Nanobody replacements against a bacterial helix-turn-helix transcriptional regulator

The surface this nanobody covers on its target, a bacterial helix-turn-helix transcriptional regulator, is made of helices and the loops beside them. It combines acidic side chains, exposed backbone and a hydrophobic patch of isoleucine, leucine and valine with a lysine alongside. All structures and outcomes here are computed predictions, untested by experiment.

Target sequence: MNFSYPVINLEKTGQKIKKLREAKNLSVRDLQEILGFESPQAIYKWQWGESLPTLDNLVILAKIFECKIEDILVISEL

Starting nanobody sequence: EVQLVESGGGVVQPGGSLRLSCVASRITISDSFMAWYRQTPGNQRDWLATIHWFGATNYADSVKGRFTVSRDNAKNTVYLQMNSLRPEDTALYYCRDILKKYWGQGTLVTVSS

This is the structural model for those sequences.
């Protein structure tokens, strides 16, 4: 039984990133232009729950969303 | 009211250089994500470069190595240094505060013999 062990929930974190972006009226392209990505693929993978932003990207996202990094990450117990 | 005023556009020969300026009022560029874009007739605006609040920069592949974004926080001004200009760089150039969605009025750059 792993419910007492905290983990980052990739799917819900991705959903949170999408919600936070939409709340700021920012497109995926707006984030792409801030982060300097050649394509939007990394941002879509975050939103789909296939990957997490790097720590450096989380610092930038926290500034964009005007929140703390811990407000972006969704923690679940297994 | 927030204003972004671009200047420094003009006519230049291929291979030449220009420096564009964007003077901001009623926002502080050192707290912002400032960016440069350009637009050719009949097309959407293309992103060129971004400068972060902490001074880091990102560039579109089409201008990397030729264009440099910089700023002078004391003058509340963002610059775009454009080197090795080509006829394809002919466009109306805009600066923008990405998060606040403010645009300047644009400055025209023409690269022509």

Numbering runs sequentially along each chain and follows no antibody scheme. Every replacement is in the binder, and each variant is compared with the working design, the best one up to that point.

I98L changes Ile98 in CDR3, which rests against the target's Asp30 and Ile34. Applied to the starting nanobody, it yields a looser predicted binder. Leucine keeps Ile34 but leaves Asp30, and despite some new contacts elsewhere, the salt bridge from binder Arg96 to Asp30 is among the losses. Isoleucine's particular shape may help seat this loop.

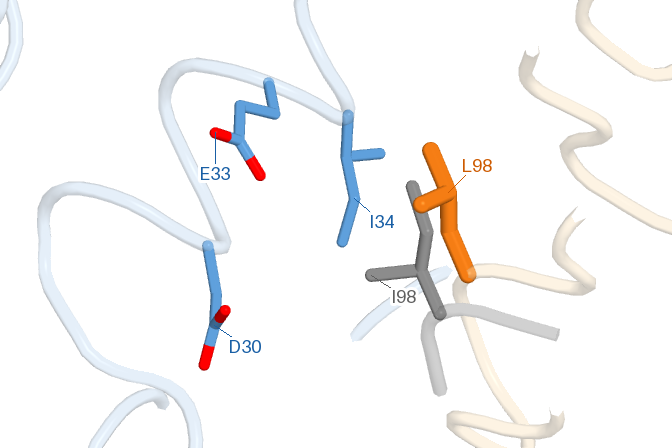
I98L beside target Asp30, Glu33 and Ile34, with the old side chain in gray, the new one in orange and target residues in blue. The close-ups each come from a single predicted structure, whose polar contacts are dashed; the discussion ignores those that don't recur across predictions.

N58D alters Asn58 in CDR2, which hydrogen-bonds to the backbone of target Ile34 and touches Gly36. The model says it weakens the interface. The variant cannot be placed reliably, so its contacts are unknown, but a negative charge plausibly sits poorly near backbone carbonyls on an already acidic surface.

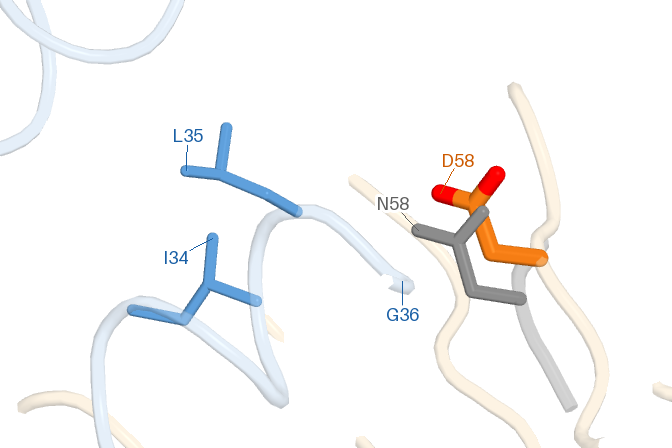
N58D with target Ile34, Leu35 and Gly36.

N58Q puts a longer amide in place of that same asparagine, next to target Ile34 and Gly36. The short version of the prediction: likely no change in binding. Glutamine gives up the backbone hydrogen bond and lies against target Leu35 and Gly36. Staying neutral may matter more here than keeping that particular bond.

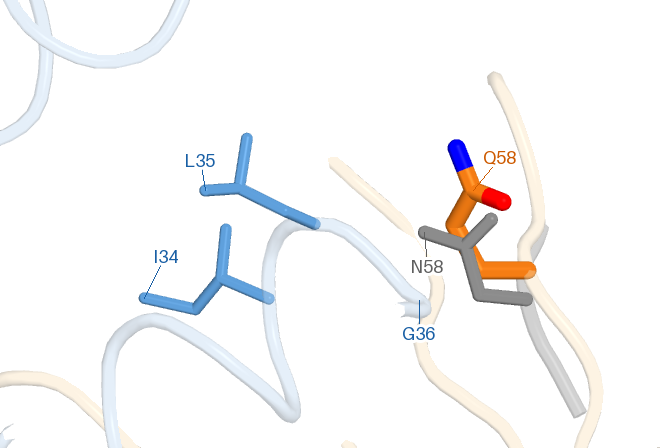
N58Q with target Ile34, Leu35 and Gly36.

R96Y replaces Arg96 in CDR3, which forms a salt bridge with target Asp30. Following this replacement, the complex shows impaired predicted binding. No dependable arrangement emerges, though loss of the positive charge facing the aspartate is a reasonable explanation.

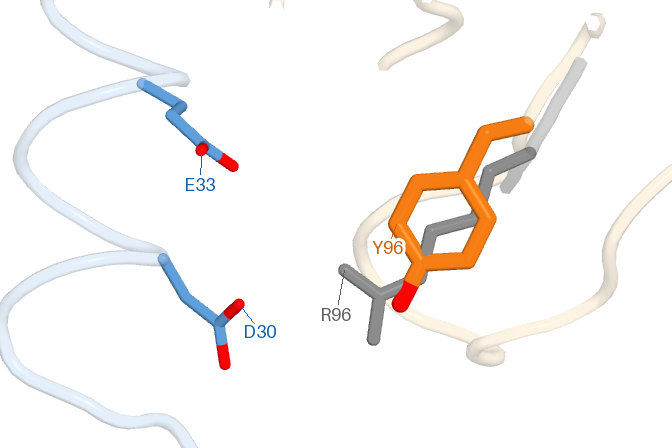
R96Y with target Asp30 and Glu33.

T50S removes a methyl group from Thr50 in CDR2, which hydrogen-bonds to the backbone of target Glu33. Computationally, this variant binds less favorably than the working design. Serine keeps the hydrogen bond, so the contacts do not explain the decline. Threonine's methyl may fill a small space or steady the hydroxyl.

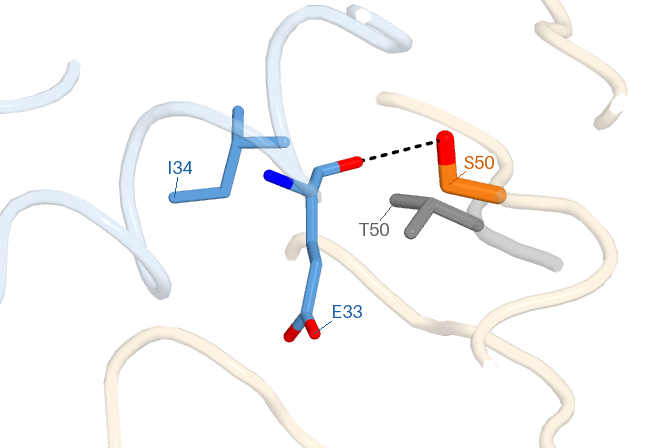
T50S with target Glu33 and Ile34.

T50K exchanges the same threonine, bonded to the target's Glu33 backbone, for a long, positive side chain. The variant is predicted to underperform the working design by a wide margin, and its position on the target is uncertain. A site so close to the target's backbone probably lacks room for lysine, even with acidic residues nearby.

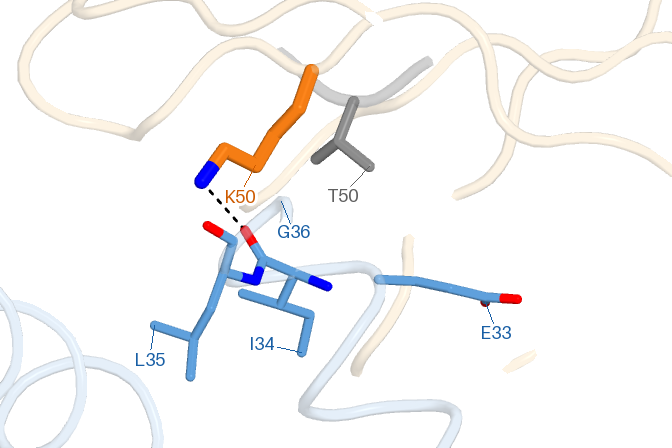
T50K with target Glu33, Ile34, Leu35 and Gly36.

I98H puts a polar ring where binder Ile98 meets target Asp30 and Ile34. It yields a binder expected to hold more loosely. Histidine keeps those neighbors and adds packing and a hydrogen bond to target Glu33, while binder His52 loses touch with target Ile60. The added bond apparently cannot make up for isoleucine's branched, nonpolar fit.

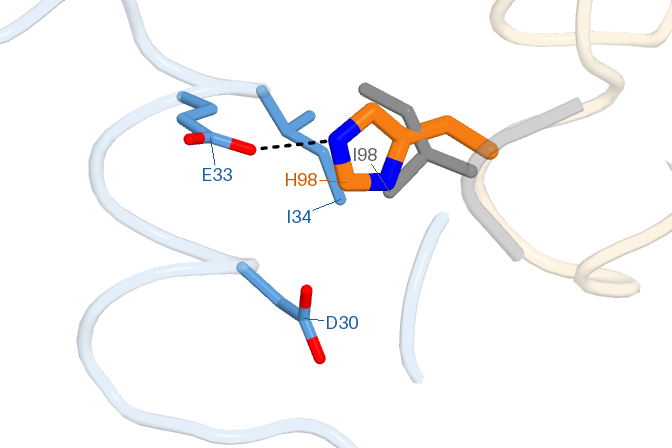
I98H with target Asp30, Glu33 and Ile34.

H52R replaces His52 in CDR2, which hydrogen-bonds to the backbone of target Ile34 and leans on Ile60. The model says this greatly weakens the interface, and it offers no trustworthy placement. Long, charged arginine probably cannot reproduce the way a compact ring bonds to backbone beside a hydrophobic residue.

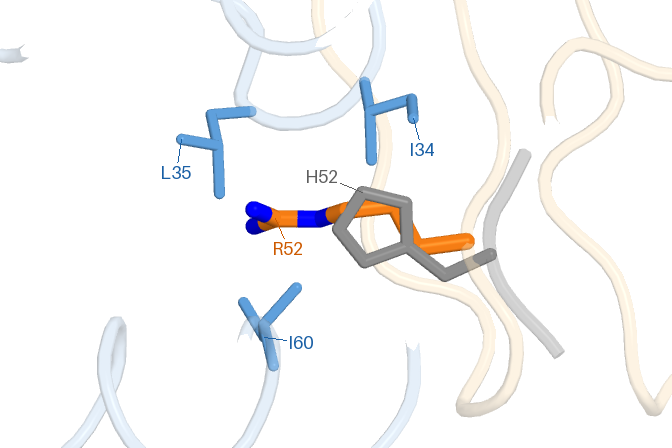
H52R with target Ile34, Leu35 and Ile60.

S32G removes the side chain of Ser32 in CDR1, which has no consistent contact with the target. In short, the prediction is likely better binding. Glycine makes no steady contact either, but the backbone of binder Asp31 gains a hydrogen bond to target Lys63. Glycine's freedom may let the loop settle more comfortably. S32G enters the working design.

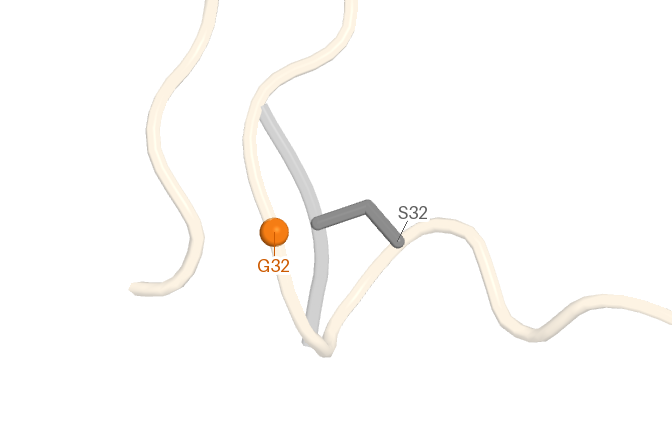
S32G, with no target residue near enough to draw.

F54N changes Phe54 in CDR2, which touches target Ile60 in the starting complex but has no steady partner in the working design. Following F54N, the complex shows improved predicted binding. Asparagine also lacks a steady contact; binder His52 gains packing against target Ile34, and the bond from binder Asp31 to target Lys63 disappears. The cause is unclear, though removing an unused bulky ring may let CDR2 adjust. F54N is carried forward with S32G.

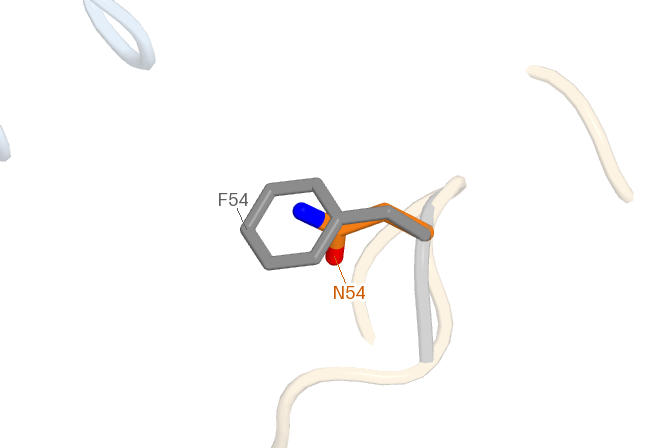
F54N, with no target residue near enough to draw.

R96L puts a nonpolar side chain at binder Arg96, which now forms salt bridges with target Asp30 and Glu33. Computationally, the variant binds unfavorably compared with the working design. Leucine finds no lasting contact, and binder Lys101 loses its hydrogen bond and packing with target Asn25. As with tyrosine, the missing charge is the likely cause.

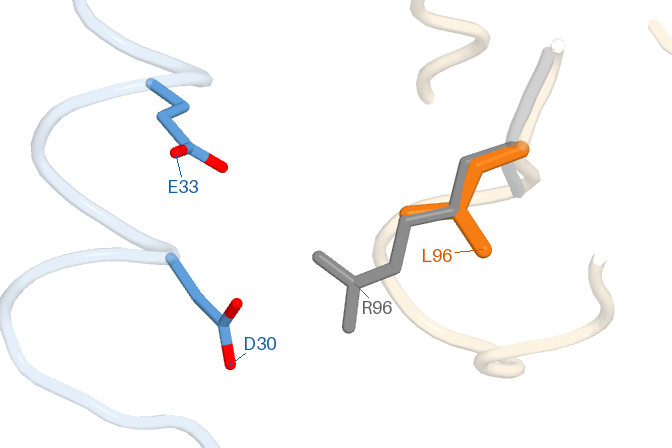
R96L with target Asp30 and Glu33.

S30G trims Ser30, a CDR1 residue without a steady target contact. The variant matches the working design in predicted binding. Glycine adds no contact and the rest of the interface stays as it is, which suggests that this side chain contributes little. Ser30 is retained.

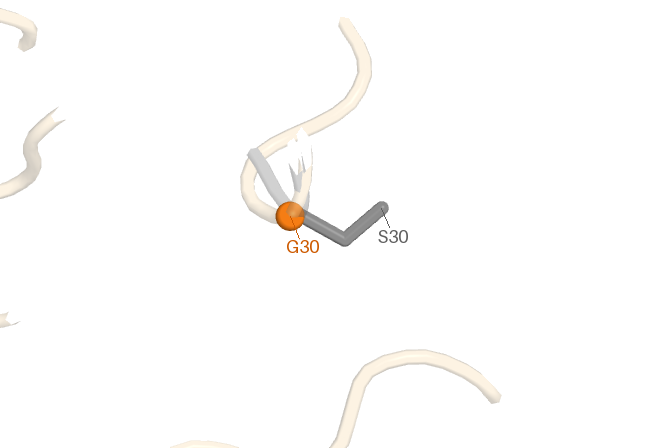
S30G, with no target residue near enough to draw.

H52F swaps one ring for another at binder His52, which now rests on target Ile34 and Ile60 while bonding to the Ile34 backbone. It yields a far looser predicted binder. Phenylalanine preserves the packing but cannot make the hydrogen bond, and a new bond from binder Asn58 to the backbone of target Leu35 does not compensate. Together with H52R, this suggests that the site needs both compact shape and a polar atom.

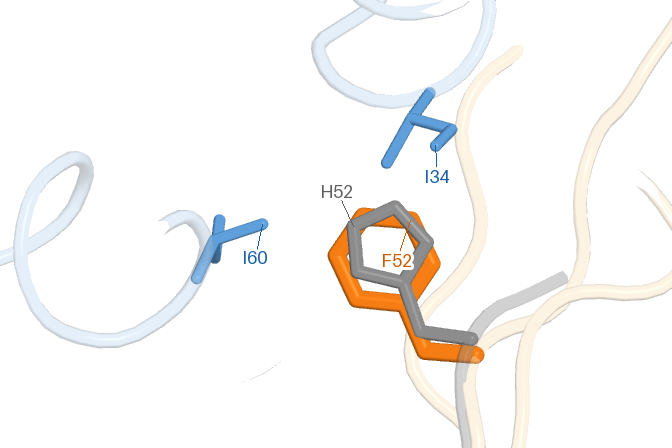
H52F with target Ile34 and Ile60.

R96K substitutes lysine for the binder arginine that pairs with target Asp30 and Glu33. The model says the strength of the interface stays about the same. Lysine keeps the Asp30 salt bridge without the one to Glu33, and binder Lys101 stops packing against target Asn25. Set beside tyrosine and leucine, this points to a positive charge at Asp30 as the main requirement. Arg96 stays.

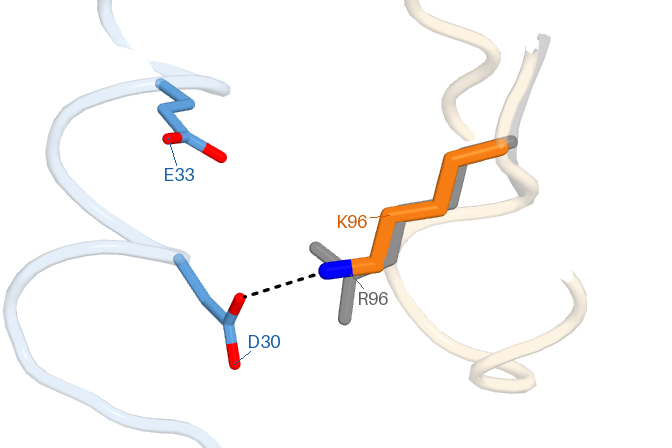
R96K with target Asp30 and Glu33.

L99V shortens Leu99 in CDR3, which at this stage lies against target Leu26. The short version from the model: likely better binding. Valine only grazes target Leu26, Ile34 and Ile64, while binder Trp53 gains contact with target Val59. The smaller side chain may allow neighboring parts of the interface to sit closer. The working design becomes S32G/F54N/L99V.

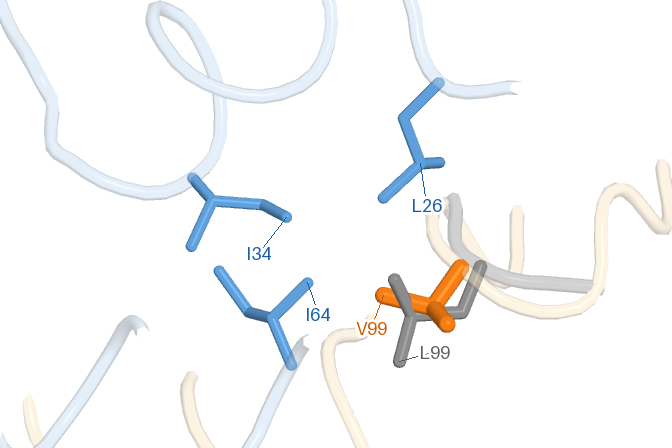
L99V with target Leu26, Ile34 and Ile64.

S30G is tried on this new background, where binder Ser30 still has no regular partner on the target. Following the replacement, predicted binding is essentially unchanged. Glycine makes no steady contact, and binder Trp53 loses target Val59, so that contact alone probably does not account for the benefit of L99V. S30G is not adopted.

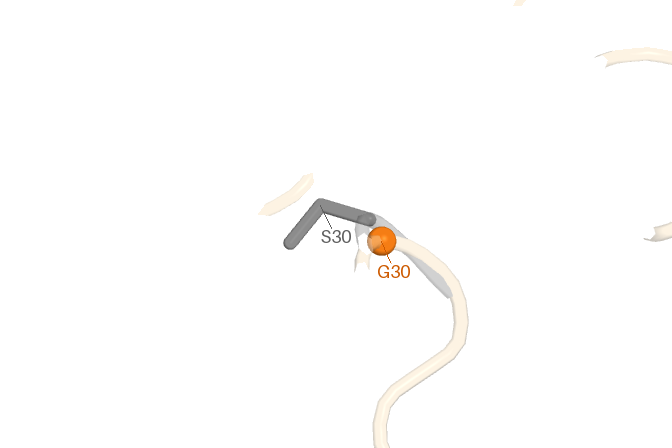
S30G, with no target residue close enough to appear.

T50F places an aromatic ring at binder Thr50, the hydrogen-bond partner of the target's Glu33 backbone. Computationally, the variant binds far less favorably than the working design, and no reliable bound structure results. Phenylalanine lacks the hydroxyl and, like lysine, is probably too large for the space.

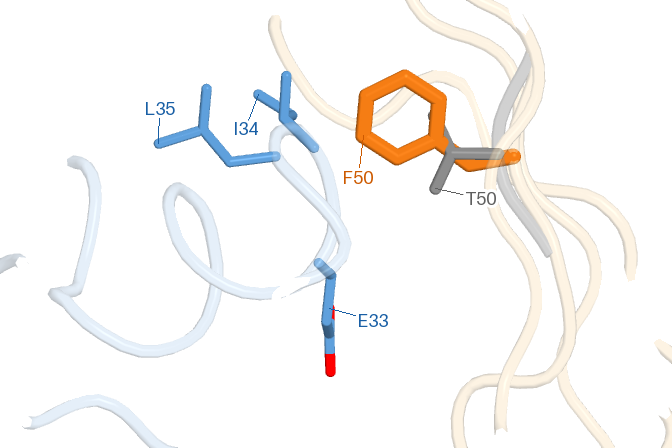
T50F laid onto the earlier design's pose, with target Glu33, Ile34 and Leu35.

F33W enlarges Phe33 in CDR1, which nestles among target Ile34, Ile60, Lys63 and Ile64. This variant is predicted to underperform the working design. Tryptophan loses Ile60, binder Trp53 leaves target Val59, and binder Asn58 loses its bond to the Ile34 backbone, although binder Arg96 regains target Glu33. The larger ring seems to nudge CDR2 out of place.

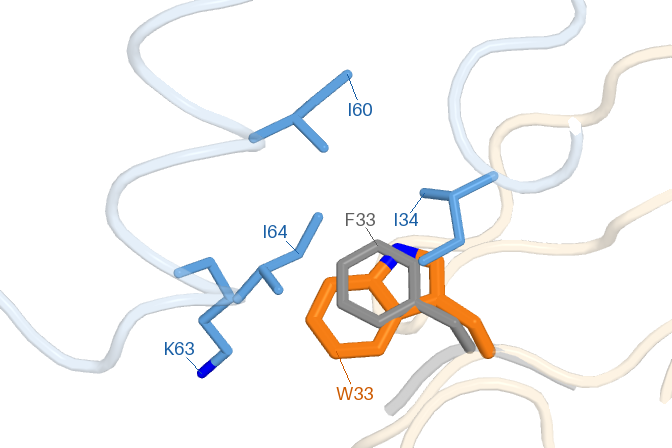
F33W with target Ile34, Ile60, Lys63 and Ile64.

F33S puts a small polar residue in place of the same phenylalanine, amid target Ile34, Ile60, Lys63 and Ile64. Applied to the working design, it yields a much looser predicted binder. Serine merely brushes Ile34, and binder Asn58 again loses its backbone hydrogen bond. Leaving the hydrophobic patch largely uncovered is the likely cost.

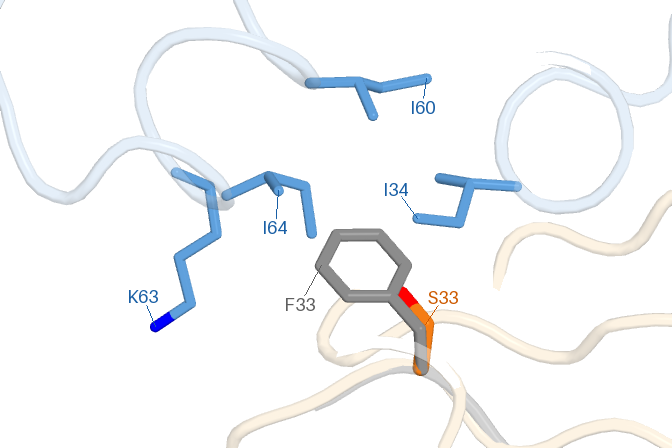
F33S with target Ile34, Ile60, Lys63 and Ile64.

The best design overall is S32G/F54N/L99V. It is predicted to bind far better than the starting nanobody, and its interface is modelled with confidence.

Final sequence: EVQLVESGGGVVQPGGSLRLSCVASRITISDGFMAWYRQTPGNQRDWLATIHWNGATNYADSVKGRFTVSRDNAKNTVYLQMNSLRPEDTALYYCRDIVKKYWGQGTLVTVSS

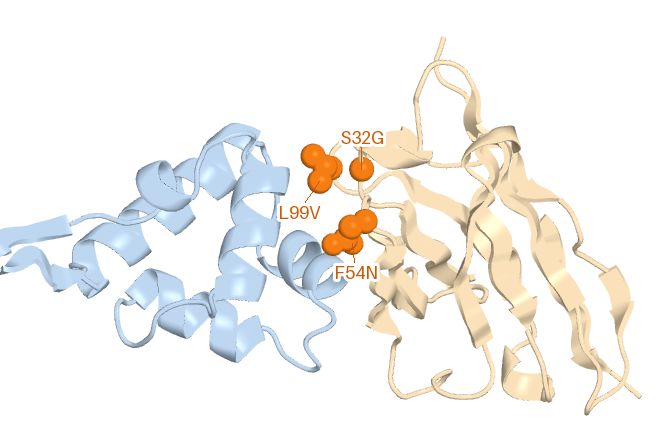
The whole final complex, with the target in pale blue, the binder in pale orange and the side chains that differ from the start as orange spheres.

The predictions favor a binder that covers the hydrophobic patch around target Ile34, Ile60 and Ile64 with closely fitted side chains. Phenylalanine suits binder position 33, where tryptophan does worse and serine far worse. Isoleucine suits position 98 better than leucine or histidine. Binder Trp53 extends the cover over target Val59, Ile60 and Lys63, and framework residues Tyr37 and Trp47 meet target Glu33, but none of these binder positions has been varied.

Along the target's backbone at Glu33 and Ile34, the predictions favor compact hydrogen-bonding residues: threonine at binder position 50 and histidine at 52, with either neutral amide acceptable at 58. Opposite target Asp30 they favor a positive charge, arginine or lysine at binder position 96, and the untested Lys101 pairs with the same aspartate.

The predicted gains come from smaller residues at the margins of the interface, namely binder Gly32, Asn54 and Val99, which make little or no direct contact. Shrinking a side chain is not enough in itself, as S30G shows. The replacements to avoid, on these predictions, are an acid at binder position 58, an uncharged residue at 96 and, above all, a bulky side chain at 50, arginine or phenylalanine at 52, or a small polar residue at 33.